A binder for this site on 2-methylcitrate dehydratase from Eubacteriales faces a mixed surface, where nonpolar side chains on helices and loops lie among charged ones. Covering the former releases ordered water, but burying the latter is costly unless they find new partners. The starting design is a 68-residue minibinder with two helices joined by a loop.

Target sequence: MAAFLNSLYGHGAELDDGCRMAMGHVGVHVIPAVLALAEAEEKTQDEIMVAIAVGYETYIRISAAAQPGMIKRSFHSTGMAGGIACAASCAKLLGLDAEGIEDAMSLASTMSSGLLTYSESRQMIKPINPARAAETGVFAARLAQSGIKGPLNFLEGPNGWFHAVADSVNKQMISKEFGHLLIHDCYFKLYPSCRHTHCGIEAASNIHKKVNPDEINKVYLYLYPNAIKLAGQIKFPVEPDETKFSIHYSCAIALLYGEYGVDYMNPPLVNNAIRDMINKIELISDEEMEDREKGIRGTKIEVIMKDGKKVNDIVIVPKGDPENPLNDKDLWMKLKLCAKDIVSENIVEKLVIYISEFGGSKLLDSRTLYGSRTQ

Starting binder: MDELSPEEFQRFIEFIQDLEDAFARSRRSGGSSSPFPTPFGDVAPFDEETQKTLADFLISRLAIFLRR

Modelled complex:
């Protein structure tokens, strides 16, 4: 099914958007589900944009209400809440009324799935969870469209979804202020790696602009303990998935070349310059690099030059977070790196223009959206 | 632990339904950020900034799709 496959392949790149309060990813399932259904049902561009907004609102409110309890129970939030959100999106896209949207969400809730067991191994199964969520959402919306009713009180009931997924629930997240769309609280991932590496990559890129990398003698990265635990254990990645969890590798690339992106993942680049730079990097545990009340998840970099000079930088909020938003140049750079050696920049430019002008009663143009493959 | 009242869930569903009308109003006004009344107060969910934000997330997602 197109929604499943498109979600599956996208999540594998580790570039998915997310929401901190929901502790999960949203675009990875909502967007593929909406686009697949909109194409099949010939829905307008306005209807698509509304359905995407519905999916983001639904996912964030429901997942955040169950956090951190859902993660504590070893549920993958993206998978577990994603089907309910995709059902709301798809039901809205089909033009169902409030009862129909509720039925779709209820039917999807009983099909919720996704475990965190992938985090303990290197199997590439994490993308299955959002892919199944997208498929479930389309399916549940079509069931509701056909007149199938879902159980009442599916979230809050004594046998409901909230009771199943968490011990403690902040149900006021469902009715949180409606004047601010929660998509604004989402972050973009600029780098194809564990989010705990992003401030380090940016700080290293800033150093690249200030020094000649050939003159670097020693590098100290000051990281909060959880960043070291999750991203500081692999110095020399040999597989693409390992690059996602190696701050040594991603920061070495950023110091040497001033950038980091998908081109450095498959296969990992391992040459003498990169090996030498990795060997100069030492990780220092620093609890002050994290302040959850202030939203700080920072990295400080201190570089000792061969002549003894010290150069430093600190990044406390990753670029792409709501507190440090992407600008158009940053987004364009992400697009160019994703498209390199796959499609021309002219095709990417056409896609950007098409989506930037998205709206009205126009239908979806699949060729512009999915790119014409160059033969 | 607080229970989600049927009224609170219904407010959320009503907000989802209202989003279509809010988007249509924004389109007619050329992307104006003018609020409109709802049972939950005046809202302007599809102002120019929000429409750009939606587009940016859609563009970013489609770029990732190119990598398959």
């Amino acid at each position: 099914m197109a929604a499943f496959l498109n979600s599956l392949y996208g999540h594998g790149a580790e570039l998915d958007d997310g929401c901190r309060m929901a502790m999960g990813h949203v675009g990875v399932h909502v967007i593929p589900a909406v686009l697949a259904l909109a194409e099949a049902e010939e829905k307008t561009q306005d209807e698509i944009m509304v359905a995407i907004a519905v999916g983001y609102e639904t996912y964030i409110r429901i997942s955040a209400a169950a956090q951190p309890g859902m993660i504590k129970r070893s549920f993958h939030s993206t998978g577990m809440a994603g089907g309910i959100a995709c059902a709301a999106s798809c039901a809205k896209l089909l033009g169902l009324d409030a009862e129909g949207i509720e039925d779709a969400m209820s039917l999807a809730s009983t099909m919720s799935s996704g475990l965190l067991t992938y985090s303990e191994s290197r199997q590439m199964i994490k993308p299955i969870n959002p892919a199944r969520a997208a498929e479930t959402g389309v399916f549940a919306a079509r069931l509701a469209q056909s007149g199938i009713k879902g159980p009442l009180n599916f979230l809050e009931g004594p046998n409901g979804w909230f009771h199943a997924v968490a011990d403690s629930v902040n149900k006021q997240m469902i009715s949180k202020e409606f004047g601010h769309l929660l998509i604004h609280d989402c972050y973009f991932k600029l780098y194809p790696s564990c989010r705990h590496t992003h401030c380090g990559i940016e700080a290293a890129s800033n150093i690249h602009k200030k020094v000649n990398p050939d003159e670097i003698n020693k590098v100290y990265l000051y990281l909060y303990p959880n960043a070291i635990k999750l991203a500081g254990q692999i110095k020399f990645p040999v597989e693409p998935d390992e690059t996602k969890f190696s701050i040594h590798y991603s920061c070495a690339i950023a110091l040497l070349y001033g950038e980091y992106g998908v081109d450095y993942m498959n296969p990992p680049l391992v040459n003498n310059a990169i090996r030498d730079m990795i060997n100069k990097i030492e990780l220092i545990s620093d609890e002050e690099m994290e302040d959850r009340e202030k939203g700080i998840r920072g990295t400080k970099i201190e570089v000792i030059m061969k002549d003894g000079k010290k150069v430093n930088d600190i990044v406390i909020v990753p670029k792409g977070d709501p507190e440090n938003p992407l600008n158009d140049k940053d987004l364009w750079m992400k697009l160019k790196l994703c498209a390199k050696d796959i499609v021309s920049e002219n095709i990417v430019e056409k896609l950007v223009i098409y989506i930037s002008e998205f709206g009205g009663s126009k239908l979806l143009d699949s060729r512009t959206l999915y790119g014409s493959r160059t033969q | 632990m607080d229970e989600l009242s049927p009224e609170e869930f219904q407010r959320f569903i009503e907000f989802i339904q209202d989003l279509e009308d809010a988007f249509a109003r924004s389109r007619r006004s050329g992307g104006s950020s003018s609020p409109f009344p709802t049972p939950f107060g005046d809202v302007a969910p599809f102002d120019e900034e929000t429409q750009k934000t939606l587009a940016d997330f859609l563009i970013s997602r489609l770029a990732i799709f190119l990598r398959r």

All structures and binding effects here are computed, so however plausible, they remain unmeasured predictions. Each round edits the best design so far, called the incumbent. Edited residues always belong to the binder.

## Round 1: positions 3, 12, 23 and 59

The binder with tryptophan in place of Glu3, asparagine in place of Phe12, tyrosine in place of Phe23 and serine in place of Ile59 is predicted to underperform the incumbent. Asn12 hydrogen-bonds to the target backbone but gives up the ring's packing against target Thr58 and Arg61. Ser59 only grazes the aliphatic patch that isoleucine covers. Tyr23 keeps the old contacts and Trp3 adds new ones, so lost packing at 12 or 59 is the likelier cause.

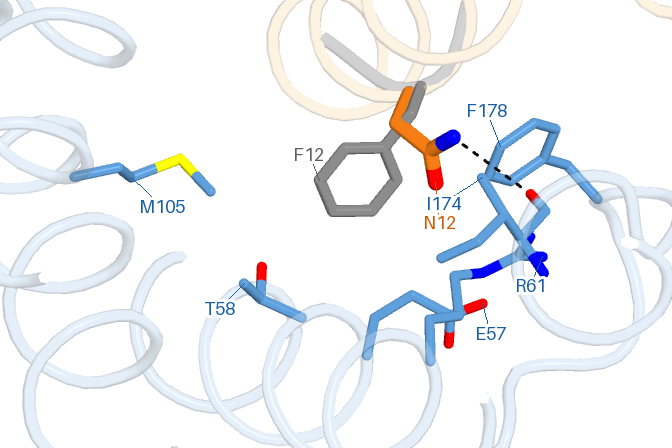
Asparagine (orange) in place of Phe12 (gray), with target residues in blue, including Thr58, Arg61, Ile174 and Phe178. In every panel, a dashed line is a polar contact in that particular model; some don't hold up in repeat predictions, and the text doesn't count them.

## Round 2: positions 3 and 9

Swap in tryptophan in place of both Glu3 and Phe9, and predicted binding ends up weaker. Trp3 reaches target Phe162 and His163. In the first helix, Trp9 keeps target Phe154 and Leu155 and hydrogen-bonds to Glu102, but loses Met105. The larger ring may fit poorly, although Trp3, common to both losses, could also be responsible.

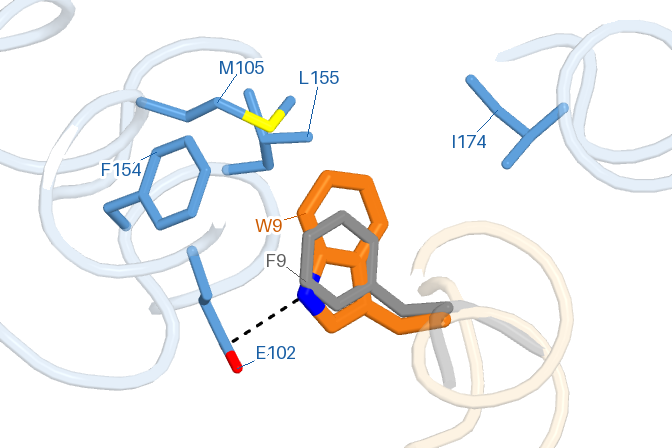
Tryptophan in place of Phe9, near target Glu102, Met105, Phe154 and Leu155.

## Round 3: positions 17, 23, 46 and 63

Relative to the incumbent, leucine in place of Gln17 and Phe46, glutamine in place of Phe23 and tryptophan in place of Ala63 seem to leave predicted complex formation unaffected. Leu17 trades a hydrogen bond to target Lys92 for contact with Ala98. Gln23 releases target Met49 and Val50, which Leu46 takes up, while Trp63 extends to target Gly10, Ala13 and Leu15. Gains and losses may cancel, and the starting design stays.

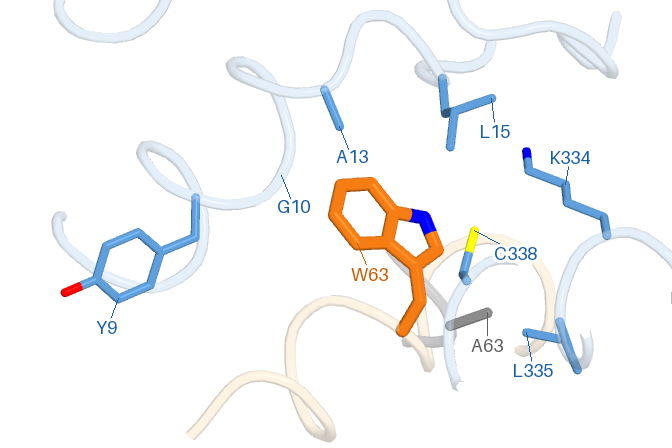
Tryptophan in place of Ala63, near target Gly10, Ala13, Leu15 and Cys338.

## Round 4: positions 17 and 61

The binder with leucine in place of Gln17 and valine in place of Arg61 matches the incumbent in predicted binding and is set aside. Leu17 again meets target Ala98. Val61, in the second helix, forfeits a salt bridge to target Asp16 but stays against Ile31. The bridge appears dispensable, unless Leu17 masks its loss.

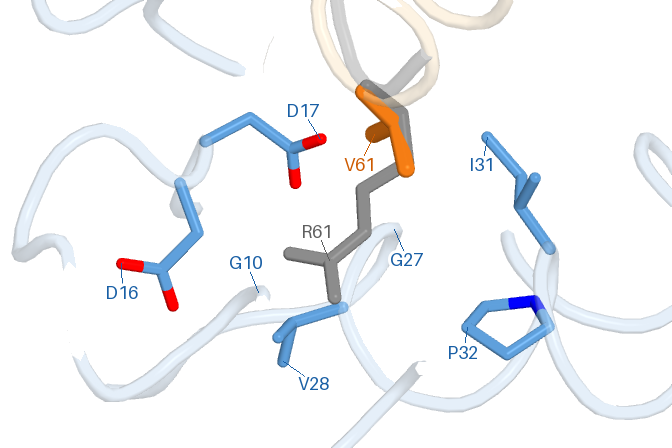
Valine in place of Arg61, near target Asp16, Gly27 and Ile31.

## Round 5: positions 17 and 66

Put leucine in place of Gln17 and phenylalanine in place of Leu66, and the design becomes a stronger predicted binder. Leu17 lies against target Ala98 and Ile101. Phe66 retains target Ala339 and Val343, adds Cys338 and Leu351, and hydrogen-bonds through its backbone to target Arg373. Since Leu17 also appears in two ties, fuller packing by the ring is an attractive explanation, though neither edit is tested alone. Both carry forward.

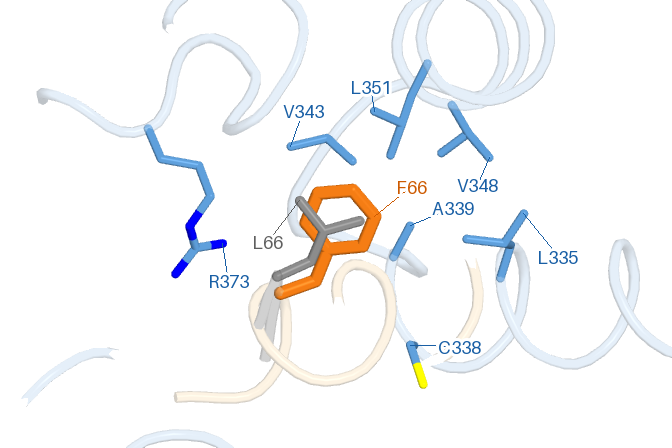
Phenylalanine in place of Leu66, near target Cys338, Ala339, Val343 and Leu351.

## Round 6: positions 42 and 55

Compared with the incumbent, threonine in place of Asp42 and arginine in place of Ala55 are predicted to favor complex formation. Thr42, in the loop, preserves a backbone hydrogen bond to target Gly179. Where alanine scarcely reaches target Ile355, Arg55 stretches along target Met49, Ile355, Ser356 and Phe358 and hydrogen-bonds to the Phe358 backbone. Its long stem and polar tip plausibly suit that gap. Both edits are kept.

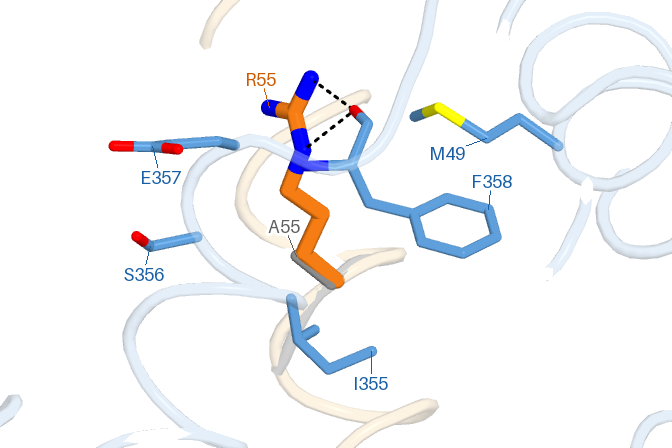
Arginine in place of Ala55, near target Met49, Ile355, Ser356 and Phe358.

## Round 7: positions 15 and 49

The binder with alanine in place of Phe15 and valine in place of Glu49 falls short of the incumbent in predicted binding. Phe15 spans target Glu57, Phe178 and Leu181, whereas alanine reaches only Phe178. Position 49 merely brushes target His184 either way, which points to the missing ring.

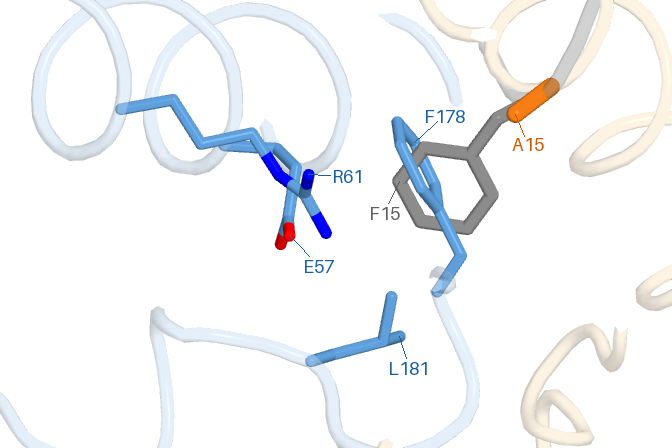
Alanine in place of Phe15, near target Glu57, Phe178 and Leu181.

## Round 8: positions 4, 12, 55 and 67

Introduce histidine in place of Leu4 and Arg55, glutamine in place of Phe12 and phenylalanine in place of Arg67, and predicted binding becomes far weaker. In the incumbent, Leu4 and Phe12 share target Ile174, Arg55 holds target Phe358, and Arg67 lies on target Val262 and Cys338. The variant cannot be placed reliably on the target, so no new contacts explain the loss. Disturbing both helices at once may be too much.

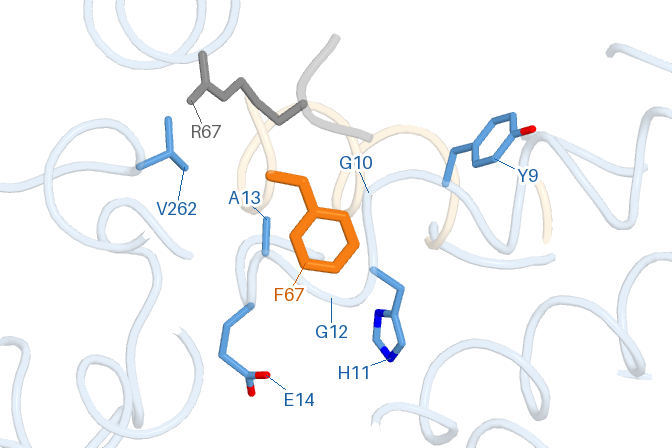
Phenylalanine in place of Arg67, with the variant overlaid on the incumbent's pose, near target Tyr9, Ala13 and Val262.

## Round 9: positions 27 and 46

Relative to the incumbent, leucine in place of Arg27 and glutamate in place of Phe46 are predicted to disfavor complex formation strongly. Again the binding geometry is uncertain. Leucine cannot reproduce the salt bridge from Arg27 to target Asp46, and glutamate would bring a charge to where Phe46 covers target Ala53. Either could be costly.

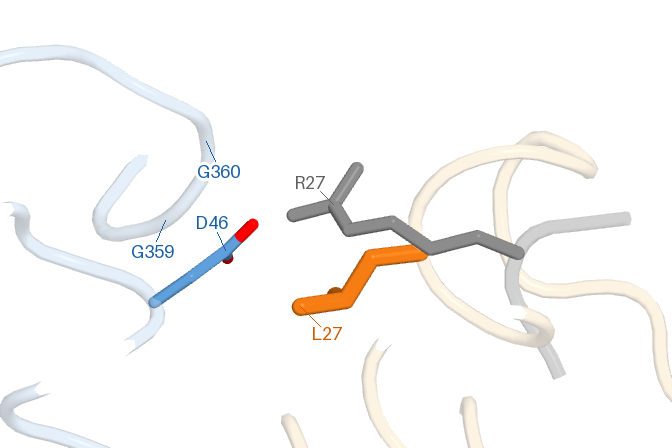
Leucine in place of Arg27, near target Asp46, Gly359 and Gly360.

## Round 10: positions 59 and 67

The binder with arginine in place of Ile59 and leucine in place of Arg67 is predicted to match the incumbent, which stays. Arg59 touches target Leu331 and Val352, perhaps using its aliphatic stem as a partial substitute for isoleucine. Leu67 keeps target Val262 and Cys338 but loses Ile342 and a hydrogen bond to the Lys340 backbone, apparently at little net cost.

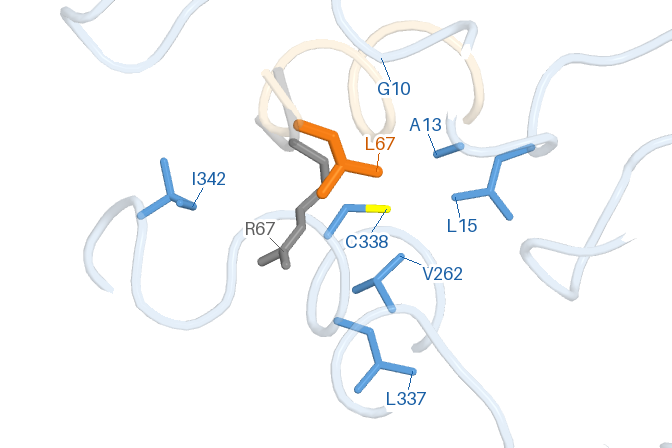
Leucine in place of Arg67, near target Val262, Cys338 and Ile342.

## Round 11: positions 61 and 66

Swap in tyrosine in place of Arg61 and tryptophan in place of Phe66, and computed binding ends up much like the incumbent's. Tyr61 loses the bridge to target Asp16 but lies on Val28, Ile31 and Pro32. Trp66 adds target Leu335, Val348 and Leu351. The extra packing brings no evident net benefit, and neither edit is kept.

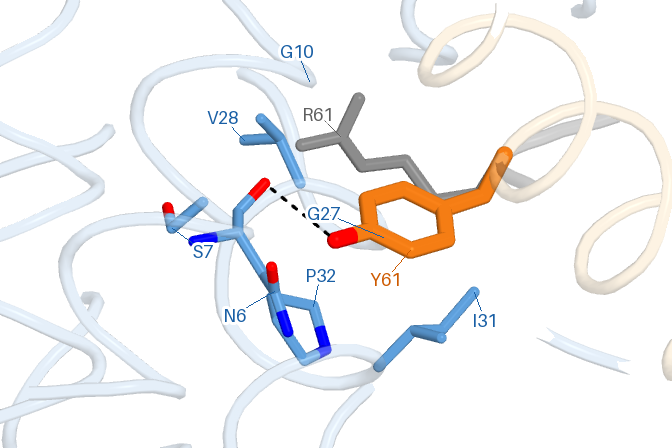
Tyrosine in place of Arg61, near target Asn6, Val28, Ile31 and Pro32.

## Round 12: positions 9, 19, 54 and 63

Against the incumbent, isoleucine in place of Phe9, arginine in place of Leu19, valine in place of Leu54 and glycine in place of Ala63 seem to disfavor predicted complex formation sharply. Ile9 leaves the patch around target Met105 and Phe154. Arg19 finds no stable partner where leucine covers target Ala53 and Val54. The shorter side chain at 54 loses target Ala53 and Ile183, and Gly63 may loosen its helix. The damage is probably shared.

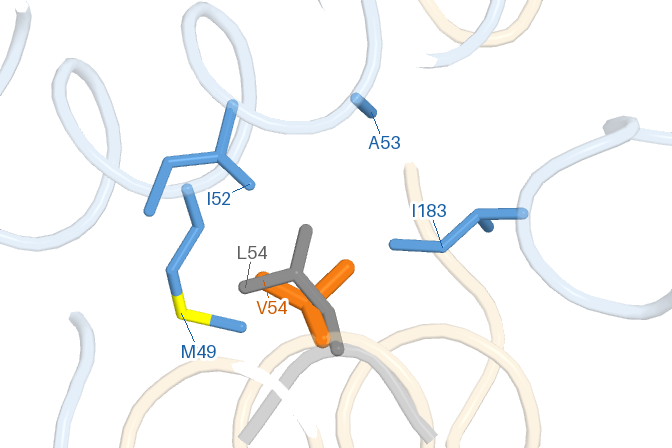
Valine in place of Leu54, near target Met49, Ile52, Ala53 and Ile183.

## Round 13: positions 19, 57, 61 and 65

The binder with phenylalanine in place of Leu19, threonine in place of Phe57, glutamate in place of Arg61 and valine in place of Phe65 is predicted to trail far behind the incumbent. Phe19 gains contacts, but Thr57 loses target Ile183, Cys186 and Tyr187, and Val65 loses target Tyr9 and Tyr370. Glu61 sets a carboxylate beside target Asp16 and Asp17. Lost aromatic packing and charge repulsion are both plausible causes.

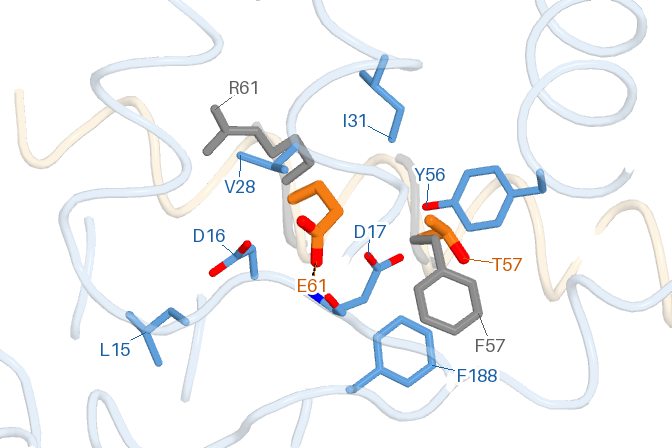
Glutamate in place of Arg61 and threonine in place of Phe57, near target Asp16, Asp17, Tyr56 and Phe188.

## Round 14: positions 23, 53, 61 and 64

Put leucine in place of Phe23, isoleucine in place of Thr53 and serine in place of Arg61 and Ile64, and the design emerges a stronger predicted binder. Ile53 exchanges target Ile183 for Phe188, a suitable partner for a nonpolar side chain. Leu23 releases target Met49, which binder Phe46 now covers. Ser61 keeps only target Ile31, and Ser64 only target Gly10. The smaller residues may relieve crowding, but the contacts do not clearly explain the gain. All four edits are kept.

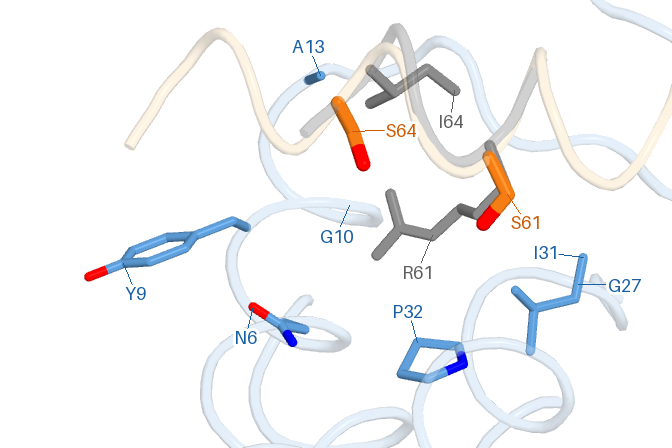
Serine in place of Arg61 and Ile64, near target Asn6, Gly10 and Ile31.

## What the target wants

The design from round 14 is the best overall and is predicted to bind far better than the start. It carries Leu17, Leu23, Thr42, Ile53, Arg55, Ser61, Ser64 and Phe66.

Final binder: MDELSPEEFQRFIEFILDLEDALARSRRSGGSSSPFPTPFGTVAPFDEETQKILRDFLISSLASFFRR

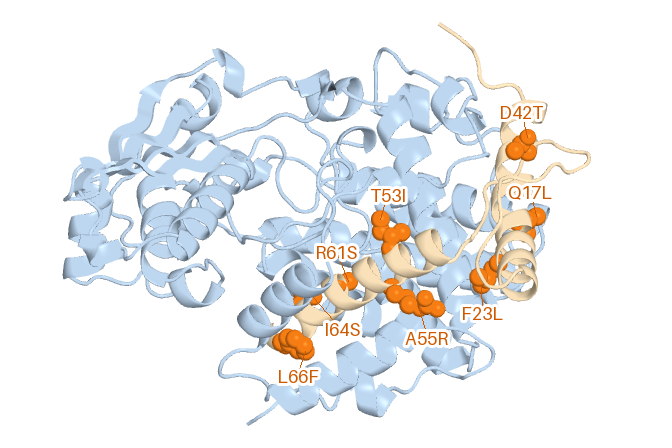
The final complex, with the target pale blue, the binder pale orange and side chains that differ from the start as orange spheres.

Because edits come in groups, preferences at single positions are inferences. The predictions favor broad nonpolar packing from both binder helices. In the first, that means phenylalanines at 9, 12 and 15, facing the target surface from Met105 to Phe178 and Leu181, with leucines at 17 and 19. In the second, it means Ile53, Leu54 and Phe57 around target Ile183 and Phe188, and an aromatic ring at 66 beside target Val343. They also favor a nonpolar loop residue at 46, arginine at 27 opposite target Asp46, and arginine at 55 reaching target Phe358.

Binder positions 23, 61 and 67 appear more permissive, and 61 needs no salt bridge. The predictions argue against stripping the rings from 9, 12, 15 or 57, shrinking 59 to serine, putting charge into the nonpolar contacts at 19 or 46, and placing an acid at 61 beside the target's aspartates.